A glutamate on one of the target's strands sits amid the binding site, with a lysine and a tyrosine close by. The target is an ASCH domain-containing protein from Bacteroidales, possibly one domain of it, and the binder is a nanobody.

Target: MKPTKENTLYLTIKQVYFDAIVAGLKKEEYREIKNTTYKKYLEVDEEGWPLYHSGLIDAENPLLGDLCIWNNGVYPYVANQKWEYLSLAVGYAKARDTAIVEIEDITFEPLTDKEGHFARFSVSDDDEAKLDANGEYCFWLAVFHLGKVVEVHRK

Starting nanobody: EVQLVESGGGLVQAGGSLRLSCAASGRTISGFSVGWFRQAPGKERTFVARINRFGGSTYYADSVKGRFTISRDNAKNTVYLQMNSLKPEDTAIYYCAAFRPGYGYEEEQYWGQGTQVTVSS

The predicted pose of the binder on its target:
Amino acid sequence: MKPTKENTLYLTIKQVYFDAIVAGLKKEEYREIKNTTYKKYLEVDEEGWPLYHSGLIDAENPLLGDLCIWNNGVYPYVANQKWEYLSLAVGYAKARDTAIVEIEDITFEPLTDKEGHFARFSVSDDDEAKLDANGEYCFWLAVFHLGKVVEVHRK
Amino acid sequence: EVQLVESGGGLVQAGGSLRLSCAASGRTISGFSVGWFRQAPGKERTFVARINRFGGSTYYADSVKGRFTISRDNAKNTVYLQMNSLKPEDTAIYYCAAFRPGYGYEEEQYWGQGTQVTVSS
């Protein structure tokens, strides 16, 4: 398989993480799943709703369809199957360090704070998210598991 | 801060076994992805094995699949690399590293100082 526009996800990354990936020392790349970005990481239906693994969810869960569903620490949605490669660029200049790296797998993990607590939250009547250790929601990370570095261009 | 100390390296005959330990201090490594890397003489440091932050999923370099097993014991704040069927090509300094995405966007990364493994033919 070769990198193409259709199978390659383009991401901007800081130099320190770029260097570690190119050296083969950083094997995971993390991105928060947000209402503005989720289609990059999740398979969606024709209406834009995330597809889910029926075996990973309580079928009666009233929050099914919510991107931030806690679901007892198990993210039920399907990883976007399109991506085989990451194309990484350091910054936004036209002349910049770039690399292409294989994606071996895409998984999901709860976001945690410095102390390791899950970033769970509740939503008020005014749609405000408030951190809540007992909340029915959680912030989530997409985790790209990295394989071989197939191209590197340094300036 | 997390401090990592590798142990269990040494001299072993080809076909033998060793178990490496990566003891963490300062903070719990619960919630960190932990990996083993190695550096052979005159070569760059390369990936060997890692275990994810949660759930216990493991990943291996092709050269060690079926021979090496990574595991973690969060109660002892320690990660292990069981190395079986060792070959002279496994001779290297073995490093432990711990990784975690930072809340507020900065990733955490900590490295040990390494332990020497020498496999004689």

All structures and outcomes here are computed predictions, not assay results. Numbering is sequential along each chain, rather than by an antibody scheme. Each step alters the parent, the best design so far, and all changes are in the binder.

## Step 1

Q: Is the target predicted to be bound less tightly after p.Arg50Ser?

A: Yes, far less tightly. In CDR2, Arg50 forms a salt bridge with target Glu28, hydrogen-bonds to His145 and rests against Lys27. With serine, no reliable complex emerges, probably because it lacks both reach and charge. The parent stays.

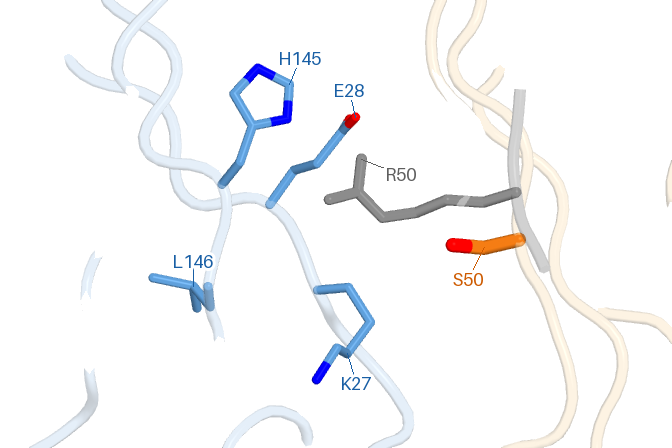
p.Arg50Ser near target Lys27, Glu28 and His145, with the old side chain gray, the new one orange and target residues blue. These views use one predicted model apiece and draw its polar contacts as dashes; only those that persist from model to model count as bonds in the text.

## Step 2

Q: What is the call on p.Ser33Thr with p.Asn52His: keep, cut or indifferent?

A: Cut; predicted binding worsens. In CDR1, Thr33 retains serine's hydrogen bond to target Glu28 and adds packing. In CDR2, His52 leans on target His145, whereas asparagine only grazed Glu28 and Glu109. Binder Arg53 and Arg100 shift their hydrogen bonds. The contacts neither explain the loss nor single out one change.

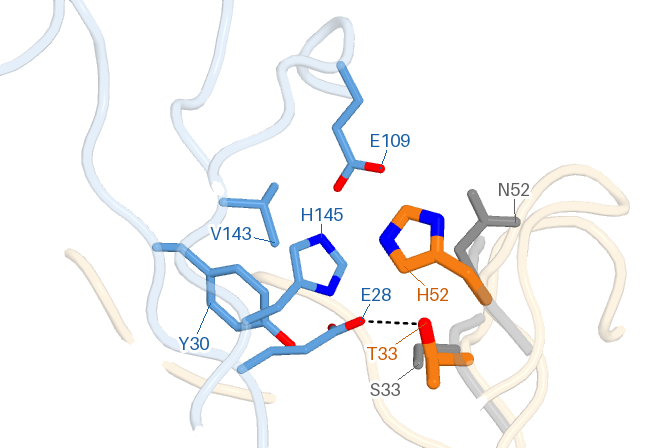
p.Ser33Thr and p.Asn52His with target Glu28, Tyr30, Glu109 and His145.

## Step 3

Q: Could p.Asn52Ile cost the binder some of its modelled grip?

A: No, the predicted grip tightens. Ile52 only brushes target Glu28 and His145, so the benefit may be indirect. Neighboring Arg53 gives up target Thr112 for a salt bridge to Glu28 and a hydrogen bond to Tyr30, and binder Glu107 no longer lies close to the like-charged target Glu29. This becomes the parent.

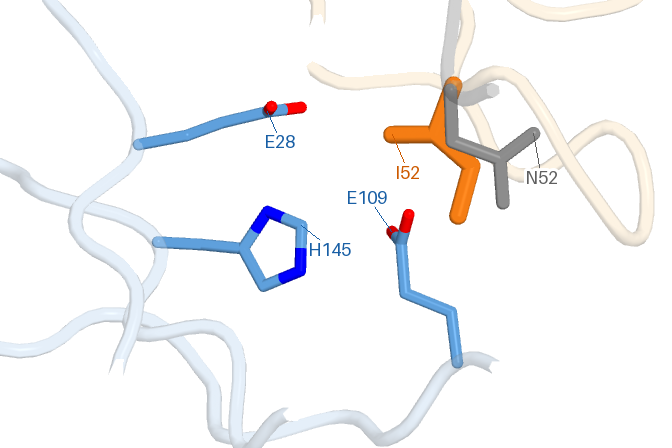
p.Asn52Ile with target Glu28, Glu109 and His145.

## Step 4

Q: Is the target expected to be held less tightly after p.Tyr59Met and p.Tyr105Arg?

A: Yes, much less tightly, with no dependable pose. Tyr59 in CDR2 hydrogen-bonds to target Asp105 and packs against His145; Tyr105 in CDR3 lies against target Arg31 and Glu32. Methionine lacks the hydroxyl, and arginine might repel Arg31, but their effects cannot be separated. Both are dropped.

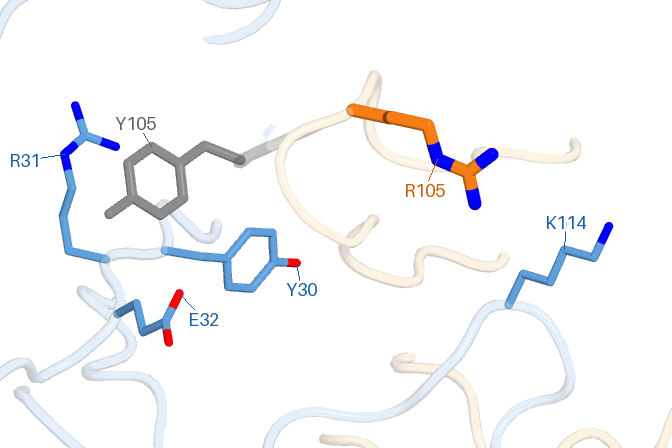
p.Tyr105Arg, overlaid on the parent's pose, near target Arg31 and Glu32.

## Step 5

Q: Keep, cut or indifferent: where does p.Ser33Val land?

A: Cut; predicted binding worsens sharply, and the complex cannot be confidently placed. Valine cannot make serine's hydrogen bond to target Glu28. Its branched bulk may also matter, since the threonine variant kept that bond and still fell behind.

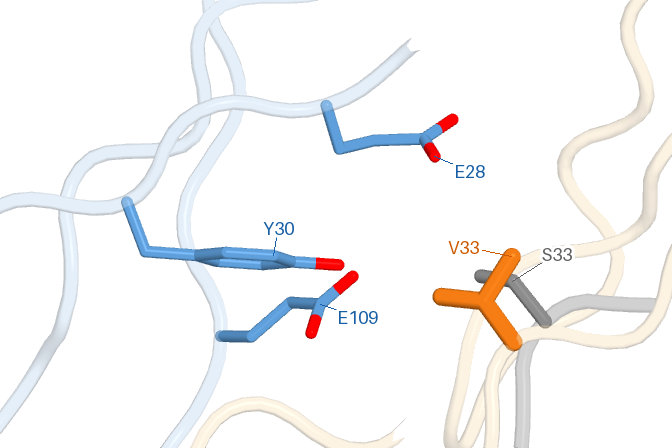
p.Ser33Val with target Glu28, Tyr30 and Glu109.

## Step 6

Q: Could p.Pro101Leu with p.Tyr105His loosen the predicted grip?

A: Yes, it loosens. In CDR3, Leu101 touches target Tyr30 and Leu141 as proline did. His105 hydrogen-bonds to target Glu32 but loses tyrosine's contact with Arg31. Binder Arg53 also lets go of Glu28 and Tyr30, suggesting a wider disturbance that either change could cause. The parent stands.

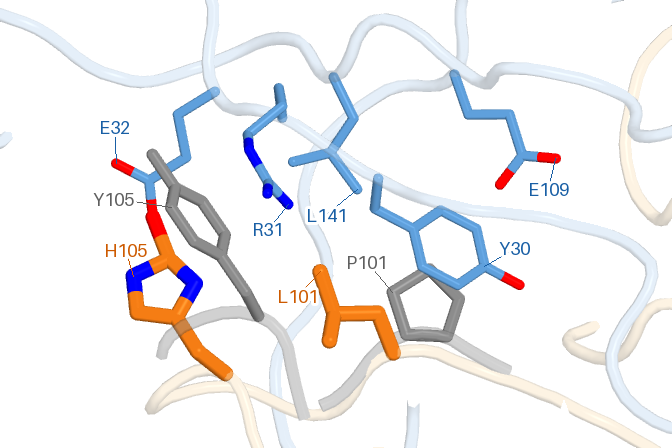
p.Pro101Leu and p.Tyr105His with target Tyr30, Arg31, Glu32 and Leu141.

## Step 7

Q: Will the modelled binding be less tight after p.Pro101Met alone?

A: Yes, far less tight. Methionine still meets target Tyr30 and Leu141, but binder Arg53 again loses Glu28 and Tyr30, and binder Glu107 nears target Glu29. Proline's rigid ring may hold CDR3 in a shape that a flexible side chain cannot. Proline stays.

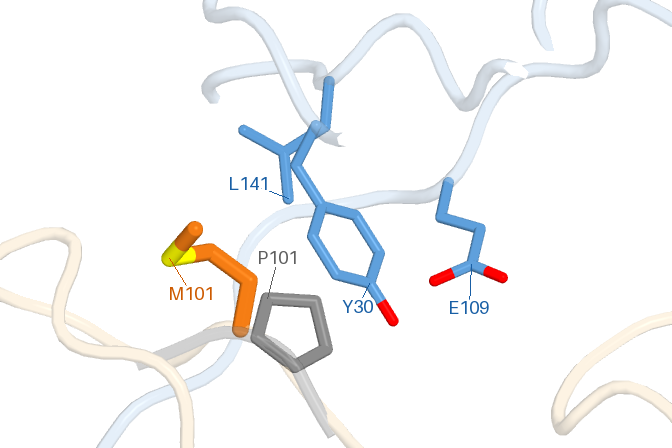
p.Pro101Met with target Tyr30, Glu109 and Leu141.

## Step 8

Q: Give me a call on p.Arg53Met with p.Glu107Val: keep, cut or indifferent?

A: Cut; predicted binding falls steeply, leaving no trustworthy pose. Arg53 forms salt bridges with target Glu28 and Glu109. Glu107, in CDR3, pairs with target Lys26 and contacts Tyr17 and Tyr30. Both replacements are nonpolar, so lost charge pairing is a likely cause, though each one's share is unknown.

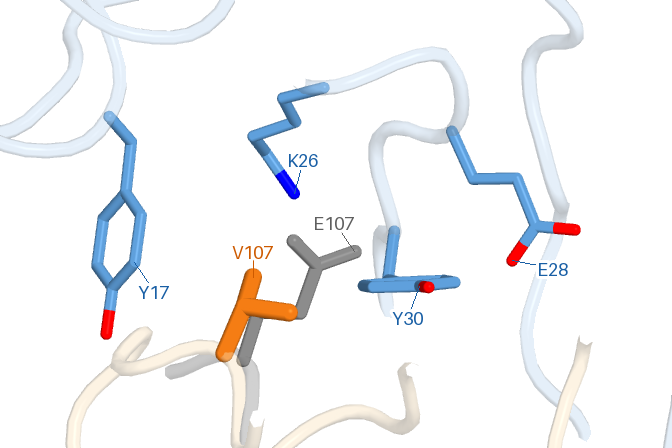
p.Glu107Val, overlaid on the parent's pose, with target Tyr17, Lys26, Glu28 and Tyr30.

## Step 9

Q: Might p.Phe99Leu and p.Glu106Met, both in CDR3, cost some predicted grip?

A: Yes, a great deal. Phe99 only skimmed target Leu25, and Leu99 now packs against Tyr30. Met106, however, forfeits glutamate's salt bridge to target Lys14 and hydrogen bond to Tyr17. Those polar losses plausibly outweigh the new packing, although neither change is tested alone. Neither is kept.

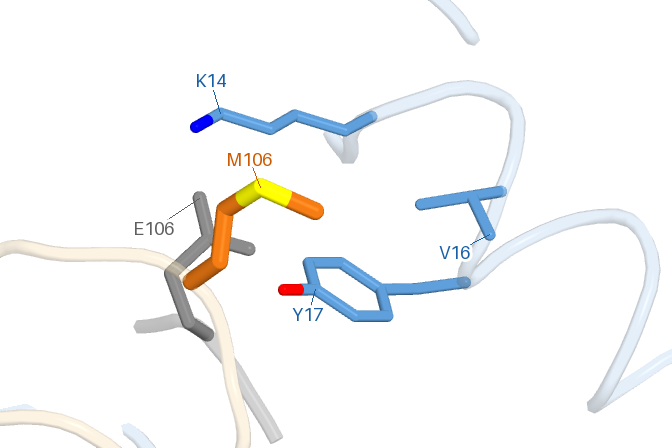
p.Glu106Met with target Lys14, Val16 and Tyr17.

## Step 10

Q: Is the target predicted to be bound less tightly after p.Pro101Ala?

A: Yes, less tightly. Alanine keeps target Tyr30 but loses Leu141, and binder Arg53 once more releases Glu28 and Tyr30. With smaller and larger replacements both trailing, proline's shape seems to matter more than size. The parent is retained.

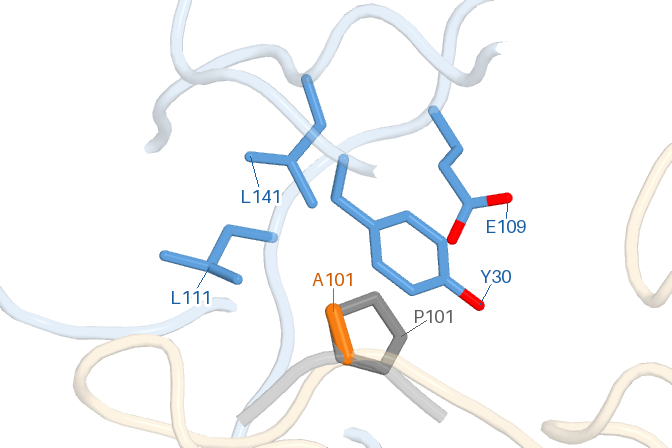
p.Pro101Ala with target Tyr30, Glu109, Leu111 and Leu141.

## Step 11

Q: How should p.Tyr59Arg with p.Tyr105His be called: keep, cut or indifferent?

A: Cut; predicted binding is far worse, and no convincing pose forms. The tyrosines of step 4 are removed again, one from target Asp105 and His145, the other from Arg31 and Glu32. Their broad rings may supply packing that these substitutes cannot, though the blame cannot be divided.

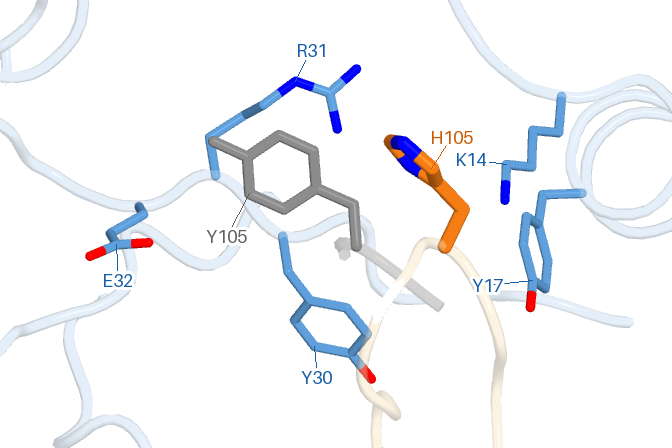
p.Tyr105His, overlaid on the parent's pose, near target Tyr30, Arg31 and Glu32.

## Step 12

Q: Could p.Gly102Leu with p.Tyr103Pro weaken the modelled grip?

A: No, the predicted grip tightens. Neither CDR3 position had a stable contact in the parent. Leu102 now grazes target Lys114, and Pro103 grazes Glu32 and Thr112, while binder Arg100 gains a hydrogen bond to the Lys114 backbone. Losing glycine and adding proline may stiffen the loop usefully. The pair enters the parent.

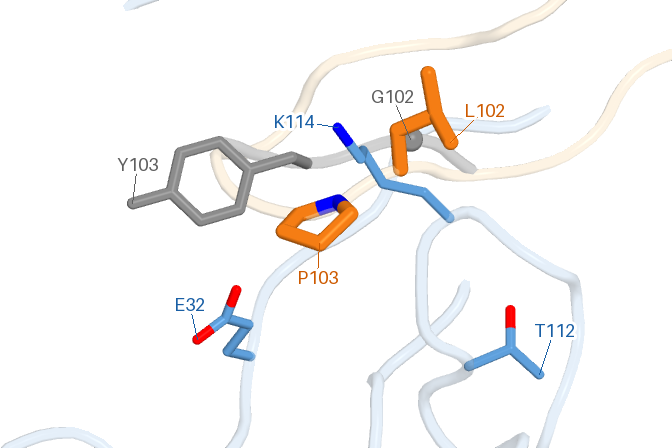
p.Gly102Leu and p.Tyr103Pro with target Glu32, Thr112 and Lys114.

## Step 13

Q: Is binding expected to be less tight after p.Ile52His and p.Pro101Met?

A: Yes, much less tight. His52 hydrogen-bonds to target Glu109 and packs against His145, more contact than isoleucine made, and Met101 keeps Tyr30 and Leu141. Yet binder Arg100 loses its bonds to target Thr112 and Asp113. Met101 already hurt alone, so histidine need not be responsible. Both are discarded.

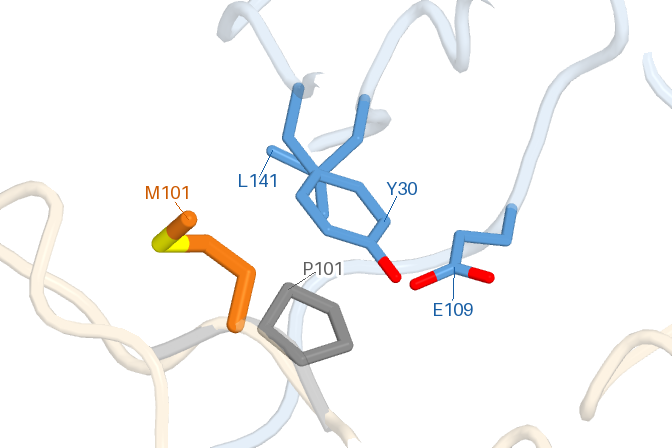
p.Pro101Met with target Tyr30, Glu109 and Leu141.

## Step 14

Q: Keep, cut or indifferent for p.Ser33His with p.Tyr59Lys?

A: Cut; predicted binding worsens greatly. His33 hydrogen-bonds to target Tyr30 instead of Glu28. Lys59 leaves target Asp105 and His145 for Lys27, the Leu146 backbone and a salt bridge with Glu104. Binder Arg50 meanwhile loses Lys27 and its hydrogen bond to His145, so the new contacts may come at the expense of better ones.

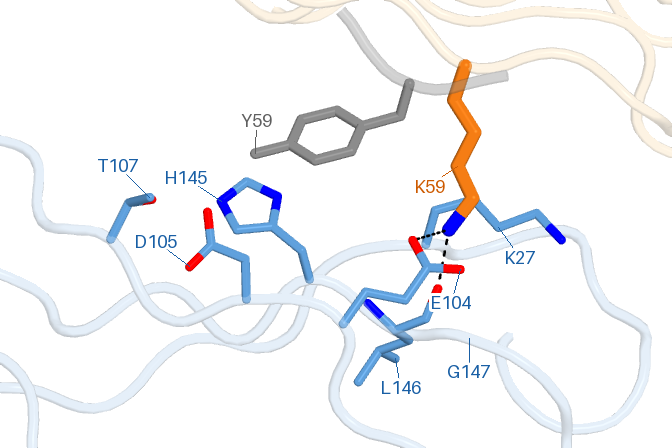
p.Tyr59Lys with target Lys27, Glu104, Asp105, His145 and Leu146.

## Step 15

Q: Could p.Phe99Trp with p.Arg100Met cost the binder some predicted grip?

A: No, it tightens. Where phenylalanine made only glancing contacts, Trp99 packs against target Glu28 and hydrogen-bonds to Glu28 and Tyr30, while binder Ser33 loses its Glu28 bond. Met100 surrenders arginine's hydrogen bonds to target Thr112, Asp113 and Lys114. Tryptophan's large ring and NH donor plausibly compensate, but the changes are only tested together. Both are kept.

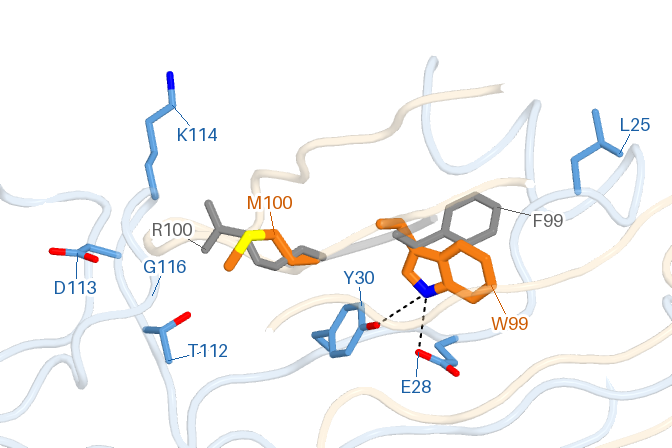
p.Phe99Trp and p.Arg100Met with target Glu28, Tyr30, Thr112, Asp113 and Lys114.

## The resulting design

The best design overall comes from step 15 and carries p.Asn52Ile, p.Phe99Trp, p.Arg100Met, p.Gly102Leu and p.Tyr103Pro. Its interface is confidently modelled, and its predicted binding is far better than the start's.

Final nanobody: EVQLVESGGGLVQAGGSLRLSCAASGRTISGFSVGWFRQAPGKERTFVARIIRFGGSTYYADSVKGRFTISRDNAKNTVYLQMNSLKPEDTAIYYCAAWMPLPGYEEEQYWGQGTQVTVSS

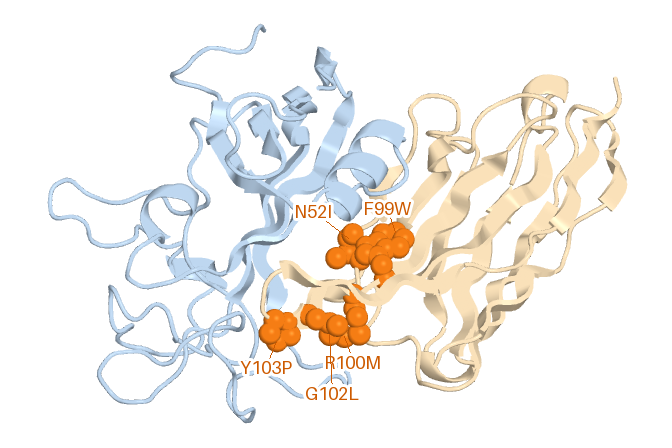
The final complex, target pale blue and binder pale orange, with side chains that differ from the start as orange spheres.

## What this target wants

The predictions favor complementary charges: binder Arg50 at target Glu28, and, on less direct evidence, Arg53 at Glu109, Glu106 at Lys14 and Glu107 at Lys26. They also favor rings, with binder Pro101 against target Tyr30 and Leu141, Tyr59 against His145, and Tyr105 against Arg31 and Glu32. Binder framework residues cover target Leu25, and Phe54 meets Pro110 and Phe118, though these go untested.

Predicted gains come from a branched, nonpolar Ile52, from Leu102 with Pro103, and from a hydrogen-bonding Trp99 with Met100. The models argue against removing the paired charges, replacing Pro101 or the tyrosines at 59 and 105, or enlarging Ser33. Extra local contacts are no guarantee, since several variants add them while disturbing their neighbors and are predicted to bind worse.